Designing a minibinder against an HTH marR-type protein

A tyrosine at the end of a short helical stretch marks this site on an HTH marR-type domain-containing protein from Cellvibrionales. The binder is a helical miniprotein of 75 residues. All structures and outcomes here are a model's predictions, and none has been measured in an assay.

Target sequence: MARTNKRAKDNITEEAFQKLLDSPPPASLLPLTLNAFYWVDDSLQNLLKKNGWPNITRLQSQVLTCIDYGLIRTADIARHGGVSRQVVNRSVNELVNLGFLELTPDPDDKRAKVIEPTEEGKRIVLCALESLNEIEKVLAERIGADKLKLLRDILEMPRGAPLE

Starting binder: SEEAFQIAKAFFGKAKNRFDAEELIEGFSPEIKRLLRKAYRHYRHSLIAYGEEREEVLEELADTLDELAEVLARE

The two are predicted to dock like this:
Amino acid sequence: MARTNKRAKDNITEEAFQKLLDSPPPASLLPLTLNAFYWVDDSLQNLLKKNGWPNITRLQSQVLTCIDYGLIRTADIARHGGVSRQVVNRSVNELVNLGFLELTPDPDDKRAKVIEPTEEGKRIVLCALESLNEIEKVLAERIGADKLKLLRDILEMPRGAPLE
Amino acid sequence: SEEAFQIAKAFFGKAKNRFDAEELIEGFSPEIKRLLRKAYRHYRHSLIAYGEEREEVLEELADTLDELAEVLARE
Repeated sequence: MARTNKRAKDNITEEAFQKLLDSPPPASLLPLTLNAFYWVDDSLQNLLKKNGWPNITRLQSQVLTCIDYGLIRTADIARHGGVSRQVVNRSVNELVNLGFLELTPDPDDKRAKVIEPTEEGKRIVLCALESLNEIEKVLAERIGADKLKLLRDILEMPRGAPLE
Repeated sequence: SEEAFQIAKAFFGKAKNRFDAEELIEGFSPEIKRLLRKAYRHYRHSLIAYGEEREEVLEELADTLDELAEVLARE
């Protein structure tokens, strides 16, 4: 009885371990969402380059996205992206030097500056938005429009506050 | 608040980007346009924020809509 119970317990443990080696668990959501982001951003960079725009870094692309979504102060962009204000300031200055952004006085706080796109910045942002539409069209062709719609719907659902 | 978000969504929801939103507000006075741009920025920011960041942005949106209502009452 005890020998049989021990052997059965050992077989279950060995069987579970072998099953893990043969059929590993799916990746967690963290790397899955990061890889999805990287794929979209890499595709965007390729399309911008193909349309004659200079190479921009991933952080510069994220800064432009933030500005398109109304984050017009470096402090807000830094908080949103989880990076230092110093890093954001550098990327903003690089985009200013490329002719895409300008800094103007904040009409609500004259001691502060806000970030605005130039006319050329407007053109790269519109090209990026068109490119993102094309990327989603291609993704829908590859994985199915119904699955992409479901993914979008799920990502738009409220998740509440981060766990504490 | 979520009420402020729904109000902004009703007004701005069809604008595809900030440049498209400028067309929606073109007919308003400069002071009203300033407030509408501020409301649009907070509305858009709330679309990519969550948790405490989103709550703060929605409070700023609500405050902006309140200021807009006061300016409209004076005109």

Each step makes its changes in the parent sequence, the best design up to that point, and is compared with it. Binder residues mentioned here are numbered 56 or lower; those numbered 65 or higher, including that tyrosine, Tyr69, belong to the target.

1. What happens with histidine in place of Phe19 and lysine in place of Glu56? Phe19, on helix 2, rests against Pro117, Lys122, Val125 and Leu126, while Glu56, on helix 4, forms a salt bridge with Arg79. Result: Predicted affinity falls sharply. His19 keeps no steady contact, and Lys56 puts a positive charge near Arg79. The polar ring probably suits this greasy patch poorly, and the lysine likely turns attraction into repulsion.

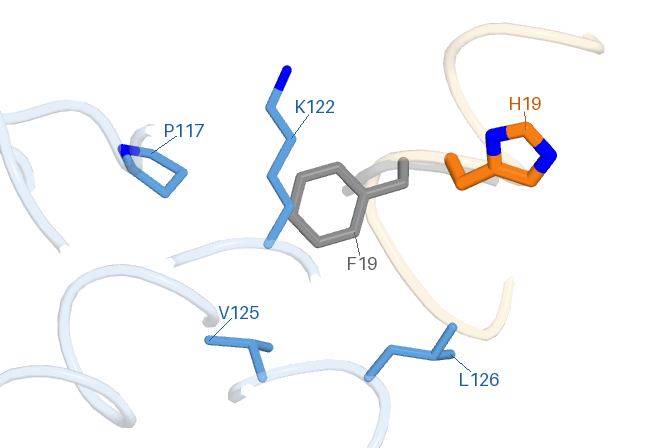
Histidine in place of Phe19 beside Pro117, Lys122, Val125 and Leu126, with the old side chain gray, the new one orange and target residues blue. Throughout, dashed lines are the polar contacts of just the one model drawn; the discussion ignores those that don't recur across predictions.

2. How does the binder fare with tyrosine in place of Phe19 and methionine in place of His45? Phe19 covers the Val125 patch; His45, on helix 3, touches Leu71 and shares a backbone hydrogen bond with Tyr69. Result: The modelled interface deteriorates badly. Tyr19 touches only Lys122 and Leu126, perhaps because its hydroxyl fits poorly. Met45 keeps the histidine's contacts and adds Gly70. Elsewhere, Arg18 loses its hydrogen bond to the Ile67 backbone, and Arg41 bonds to the Gly70 backbone but nears the like-charged Arg73.

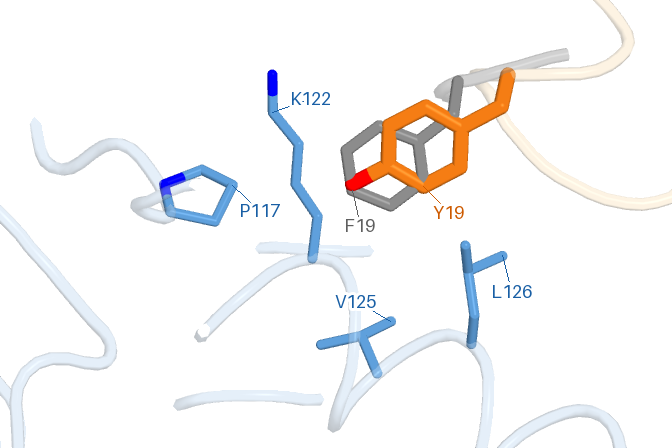
Tyrosine in place of Phe19, with Pro117, Lys122, Val125 and Leu126.

3. What follows from glutamate in place of Arg41 and serine in place of Arg44? On helix 3, Arg41 lies against Gly70 and Ile72, and Arg44 pairs with Asp68 while leaning on Tyr69. Result: These changes are expected to reduce affinity greatly. Glu41 retains only Gly70. Ser44 touches Tyr69 and hydrogen-bonds to its backbone, but the salt bridge is gone. Removing positive charge probably hurts beside an acidic target residue.

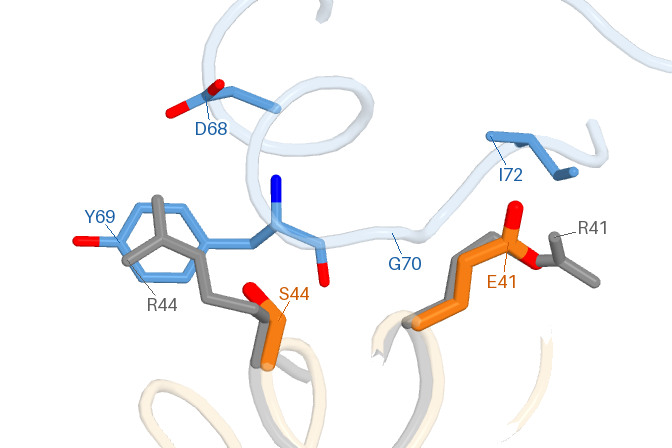
Glutamate in place of Arg41 and serine in place of Arg44, with Asp68, Tyr69, Gly70 and Ile72.

4. What about leucine in place of Arg41, which meets Gly70 and Ile72, and lysine in place of Arg44, which meets Asp68 and Tyr69? Result: The design is far less likely to bind, by the model. Leu41 preserves the packing and Lys44 still touches Tyr69, yet no salt bridge to Asp68 forms. Charge alone may be insufficient without arginine's reach and broad hydrogen-bonding tip, though the leucine could also contribute.

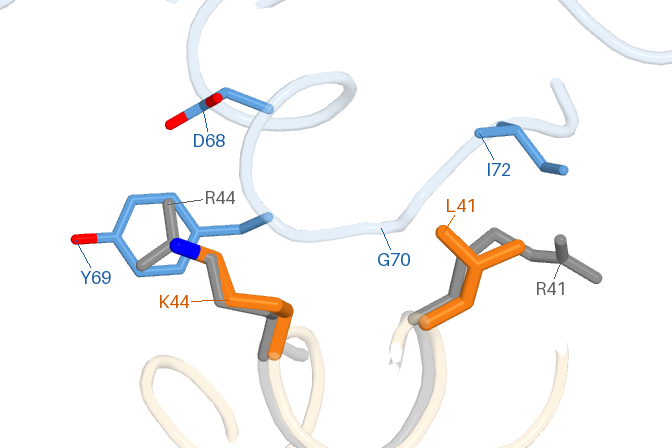
Leucine in place of Arg41 and lysine in place of Arg44, with Asp68, Tyr69, Gly70 and Ile72.

5. What is the effect of leucine in place of Arg41 and phenylalanine in place of Ile48? Arg41 lies over Gly70 and Ile72; Ile48, further along helix 3, sits against Tyr69 and His80. Result: The pair is predicted to be very damaging. Phe48 keeps those neighbours and reaches Thr65 and Cys66, but Leu47 loses Tyr69 and Leu41 touches only Gly70. The bulky ring may shift the helix, so added contacts need not mean a better fit.

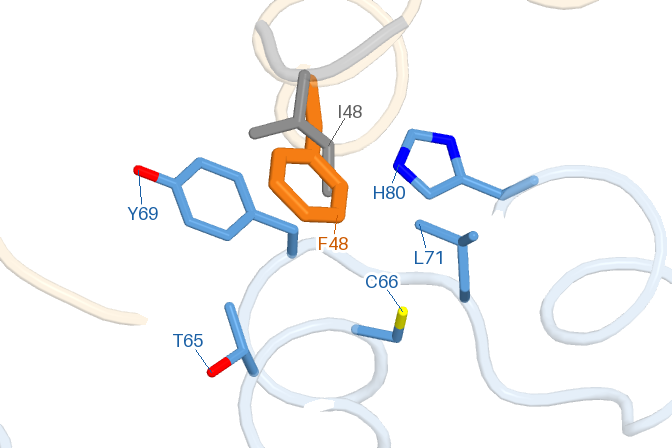
Phenylalanine in place of Ile48, with Thr65, Cys66, Tyr69, Leu71 and His80.

6. Next come aspartate in place of Arg41 and lysine in place of His45, which together contact the target from Tyr69 to Ile72. What does the model predict? Result: Predicted affinity drops steeply, and the binder can no longer be placed reliably. With no trustworthy contacts to inspect, one can only suspect that a short acid cannot replace arginine's long side chain.

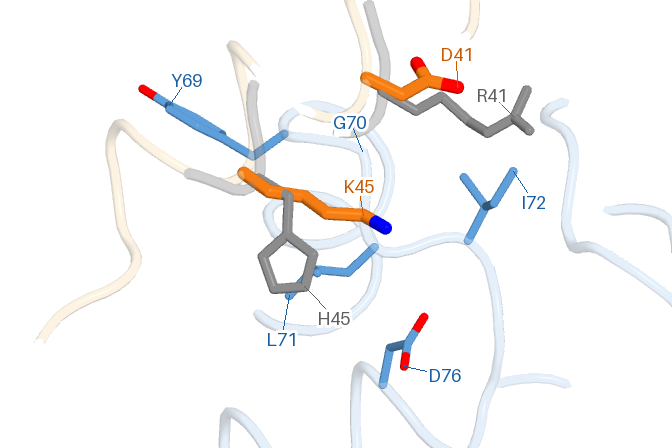
Aspartate in place of Arg41 and lysine in place of His45, with Tyr69, Gly70, Leu71, Ile72 and Asp76.

7. What comes of phenylalanine in place of Asn17 and tyrosine in place of Arg18? Asn17, in a loop, touches Leu129; Arg18, on helix 2, pairs with Glu116 and hydrogen-bonds to the Ile67 backbone. Result: The modelled interface deteriorates. Phe17 adds Leu126, Tyr18 lies against Gly70 and Asp68 with a backbone hydrogen bond to the latter, and Arg44 gains a bond to the Asp68 backbone. These gains apparently fail to repay the loss of Arg18's polar contacts.

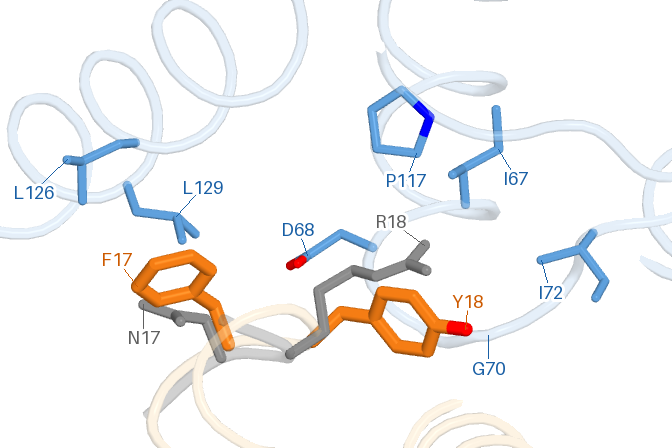
Phenylalanine in place of Asn17 and tyrosine in place of Arg18, with Ile67, Asp68, Gly70, Leu126 and Leu129 among the residues drawn.

8. How does the design respond to arginine in place of Lys38 and valine in place of Glu53? Lys38, on helix 3, only grazes Asp108; Glu53, on helix 4, touches and hydrogen-bonds to His80. Result: Predicted affinity rises, and this becomes the parent sequence. Arg38 forms a salt bridge with Asp108, while Val53 leaves His80 for Arg79. Arg34 also gains contact with Pro107, and Arg44 bonds to the Asp68 backbone. The new salt bridge is a plausible cause, but neither change is tested alone.

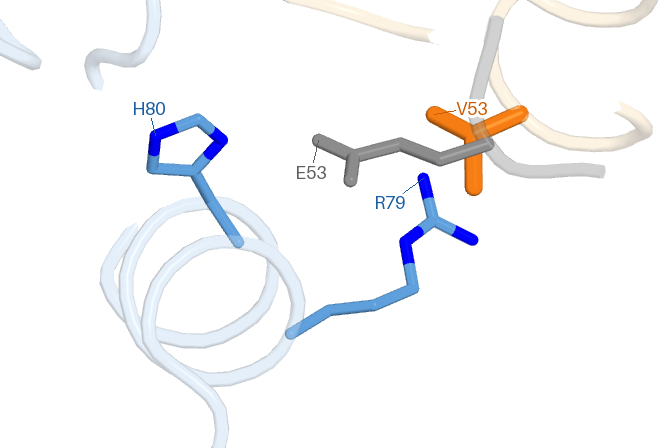
Valine in place of Glu53, with Arg79 and His80.

9. What happens with tyrosine in place of Phe19 and histidine in place of Arg44? Phe19 occupies the Val125 patch, and Arg44 holds Asp68 by side chain and backbone while touching Tyr69. Result: Binding is far less likely, by the model, which finds no dependable arrangement for the complex. Histidine is short and mostly uncharged, so it probably cannot hold Asp68; the tyrosine may add to the cost.

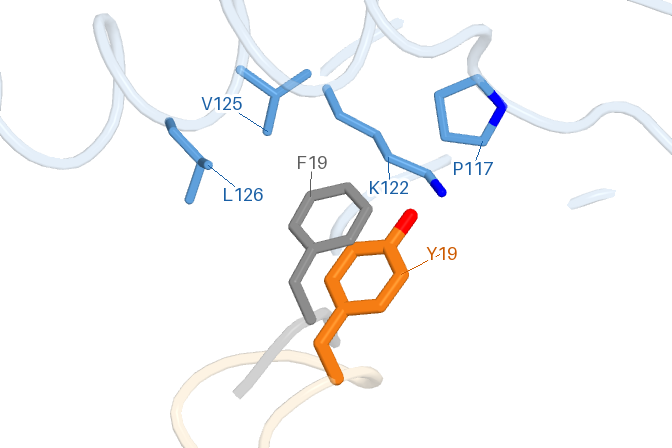
Tyrosine in place of Phe19, with Pro117, Lys122, Val125 and Leu126.

10. Consider tryptophan in place of both Arg34 and Arg44. Arg34, on helix 3, touches Pro107 and pairs with Asp108, while Arg44 pairs with Asp68. Which way does the prediction move? Result: The changes are expected to reduce affinity severely, and the binder's position becomes uncertain. Large neutral rings cannot form either salt bridge, which is the likeliest explanation.

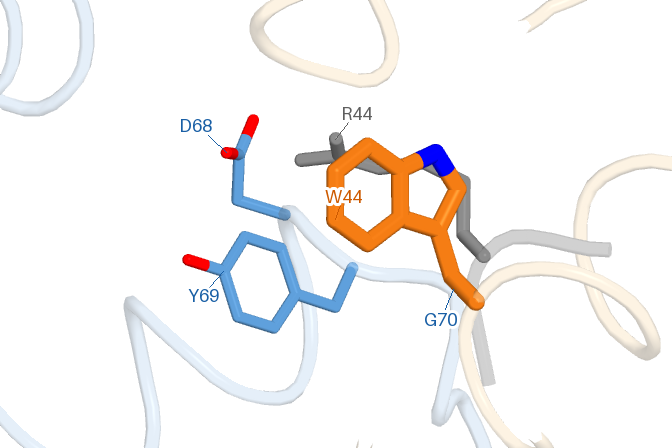
Tryptophan in place of Arg44, with Asp68, Tyr69 and Gly70.

11. What about glutamate in place of Arg44 and glutamine in place of Leu47? Both old residues lean on Tyr69 from helix 3, and Arg44 also binds Asp68. Result: This is predicted to be highly damaging, leaving no credible docked structure. Glutamate would plausibly repel Asp68, and glutamine offers the tyrosine ring a more polar partner than leucine does.

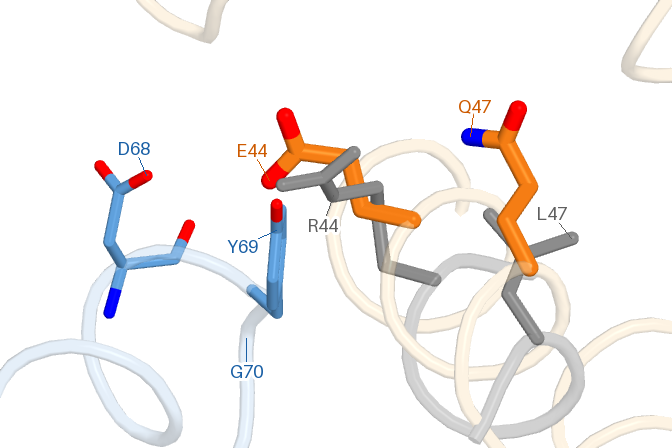
Glutamate in place of Arg44 and glutamine in place of Leu47, with Asp68, Tyr69 and Gly70.

12. How does the binder fare with phenylalanine in place of Arg41 and valine in place of His45? In this parent sequence, Arg41 pairs with Asp108 as well as touching Gly70 and Ile72; His45 meets Tyr69 and Leu71. Result: The modelled interface deteriorates drastically, and its geometry cannot be trusted. Phenylalanine cannot pair with Asp108, and valine is a poor helix former, so either could be responsible.

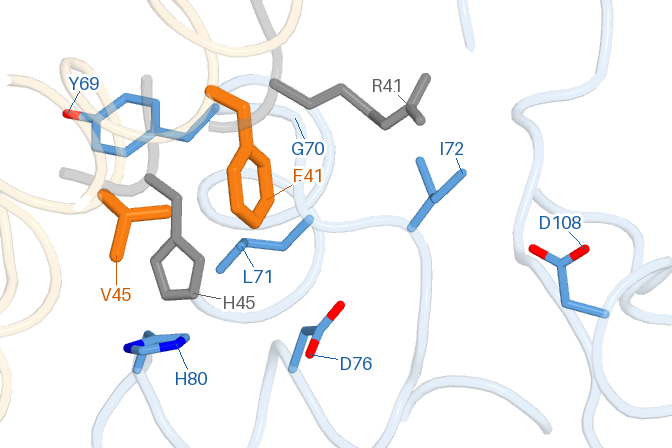
Phenylalanine in place of Arg41 and valine in place of His45, with Tyr69, Gly70, Leu71, Ile72 and Asp108 among the residues drawn.

13. What follows from tryptophan in place of Phe19 and threonine in place of Val53? Phe19 touches Pro117, Lys122, Val125 and Leu126, and Val53 touches Arg79. Result: The pair is predicted to be advantageous and is carried into the parent sequence. Both new residues keep the same partners, while Arg18 loses its bond to the Ile67 backbone, so the contacts do not explain the gain. The larger ring may cover the patch more fully, or threonine may suit the polar surroundings of Arg79.

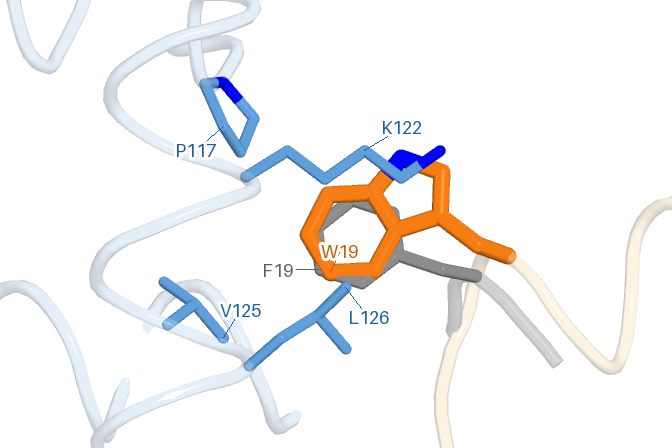
Tryptophan in place of Phe19, with Pro117, Lys122, Val125 and Leu126.

14. What is the effect of proline in place of Arg18, the partner of Glu116, and phenylalanine in place of Trp19, which spans the patch from Pro117 to Leu126? Result: Predicted affinity falls a long way. Pro18 touches Asp68 but makes no salt bridge, and Phe19 misses Pro117. Since phenylalanine reached Pro117 in earlier parent sequences, the proline is the stronger suspect, perhaps altering how helix 2 sits.

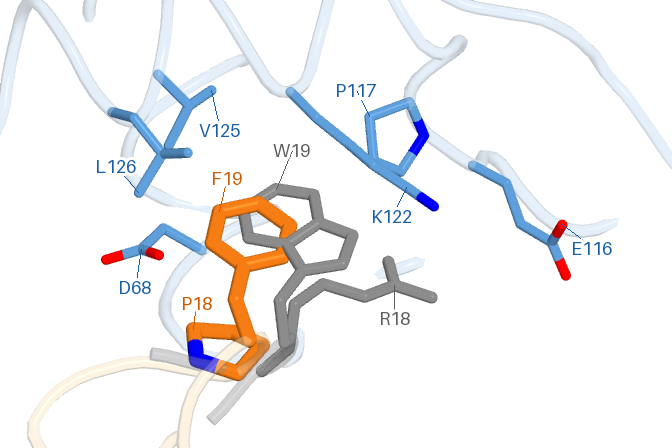
Proline in place of Arg18 and phenylalanine in place of Trp19, with Asp68, Glu116, Pro117, Lys122, Val125 and Leu126.

15. What comes of lysine in place of Arg38, which lies against and pairs with Asp108, and leucine in place of Ile48, which touches Tyr69 and His80? Result: The design is less likely to bind, by the model. Leu48 keeps both neighbours, but Lys38 merely brushes Asp108. Arg41 loses its salt bridge there and Arg34 loses Pro107, although Arg18 gains Pro117. This suggests that Arg38 helps hold the neighbouring arginines against the Asp108 loop.

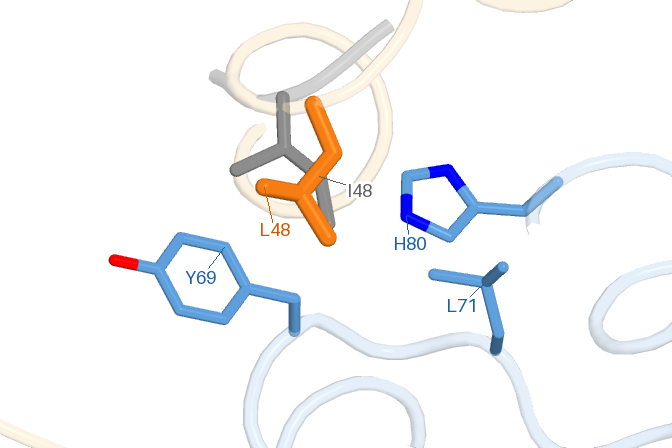
Leucine in place of Ile48, with Tyr69, Leu71 and His80.

16. Now take alanine in place of Arg41 and tyrosine in place of Arg44. The old residues pair with Asp108 and Asp68, respectively, and touch Tyr69, Gly70 and Ile72 between them. What is the outcome? Result: The changes are expected to reduce affinity heavily, and no convincing placement emerges. Neither replacement carries a charge, so the loss of both salt bridges is a reasonable explanation.

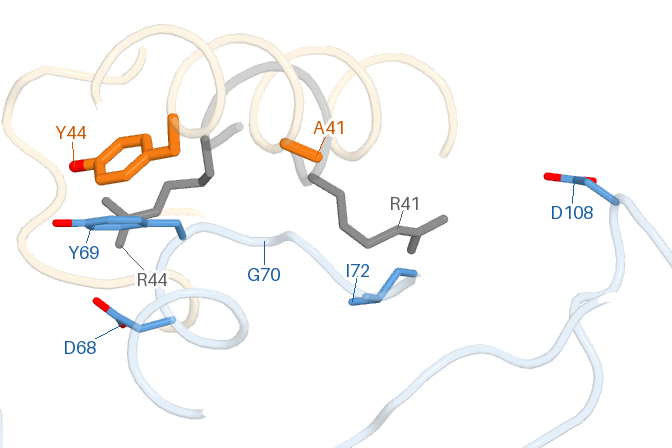
Alanine in place of Arg41 and tyrosine in place of Arg44, with Asp68, Tyr69, Gly70, Ile72 and Asp108.

17. How does the design respond to methionine in place of Arg18, which pairs with Glu116, and asparagine in place of Arg44, which pairs with Asp68? Result: Predicted affinity plunges, and the model is unsure where the binder sits. Methionine offers length and asparagine offers hydrogen bonds, but both lack the positive charge these acidic partners seem to favor.

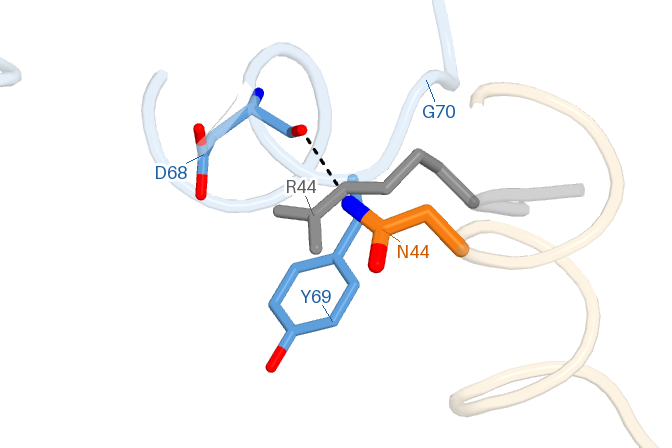
Asparagine in place of Arg44, with Asp68, Tyr69 and Gly70.

18. What happens with lysine in place of both Arg34 and Arg38? Each arginine forms a salt bridge with Asp108, and Arg34 also touches Pro107. Result: The modelled interface deteriorates. Lys34 scarcely reaches Asp108, Lys38 has no lasting contact, and Arg41 loses its salt bridge too. Because net charge is unchanged, arginine's length and flat, forked tip probably make the difference.

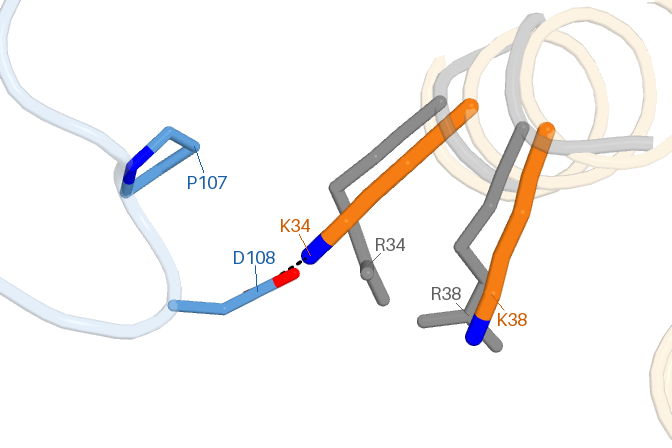
Lysine in place of Arg34 and Arg38, with Pro107 and Asp108.

19. What about glycine in place of Arg34, which meets Pro107 and Asp108, and valine in place of Ile48, which meets Tyr69 and His80? Result: The combination is predicted to be strongly damaging. Val48 keeps its neighbours, but Gly34 makes no stable contact and Arg41 again loses Asp108. Glycine removes a salt bridge and may loosen helix 3, while the smaller valine may pack less snugly.

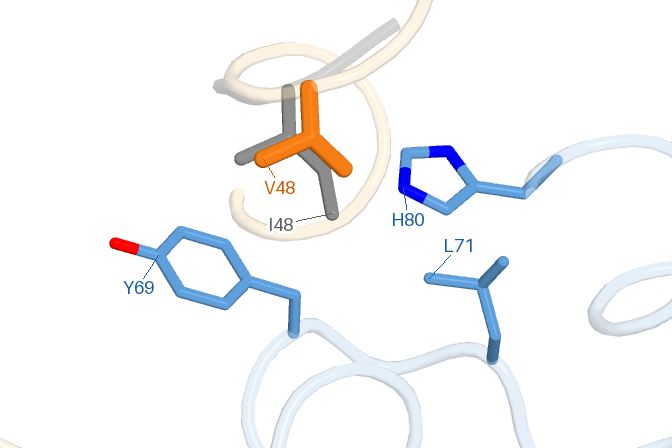
Valine in place of Ile48, with Tyr69, Leu71 and His80.

The best design overall comes from step 13. Relative to the start, it has tryptophan in place of Phe19, arginine in place of Lys38 and threonine in place of Glu53. It is far more likely to bind, by the model, and its interface is predicted with confidence.

Final binder: SEEAFQIAKAFFGKAKNRWDAEELIEGFSPEIKRLLRRAYRHYRHSLIAYGETREEVLEELADTLDELAEVLARE

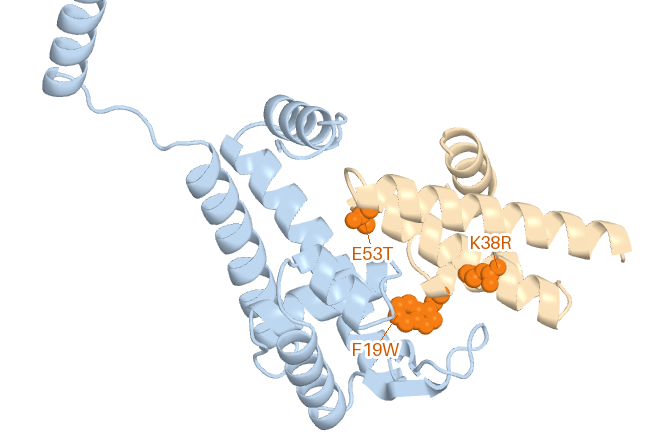
The whole final complex, with the target pale blue, the binder pale orange and side chains that differ from the start as orange spheres.

Because changes always come in pairs, preferences at single positions are inferences. The predictions favor arginines facing the target's acids: binder positions 34, 38 and 41 around Asp108, position 44 at Asp68, and position 18 at Glu116. Every design that replaces one of these arginines has lower predicted affinity, even when lysine preserves the charge.

They also favor a large, mainly nonpolar ring at binder position 19, over the target's Pro117, Lys122, Val125 and Leu126; tryptophan appears in the best design, while histidine and tyrosine appear only in poorer ones. Around the target's Tyr69, they favor keeping His45 and the aliphatic Leu47 and Ile48. Beside the target's Arg79, a small neutral residue at 53 and an acid at 56 fit well. The changes to avoid, by these predictions, are acids at 41 or 44, a positive charge at 56, proline at 18, glycine at 34, and extra bulk bought at the cost of a salt bridge.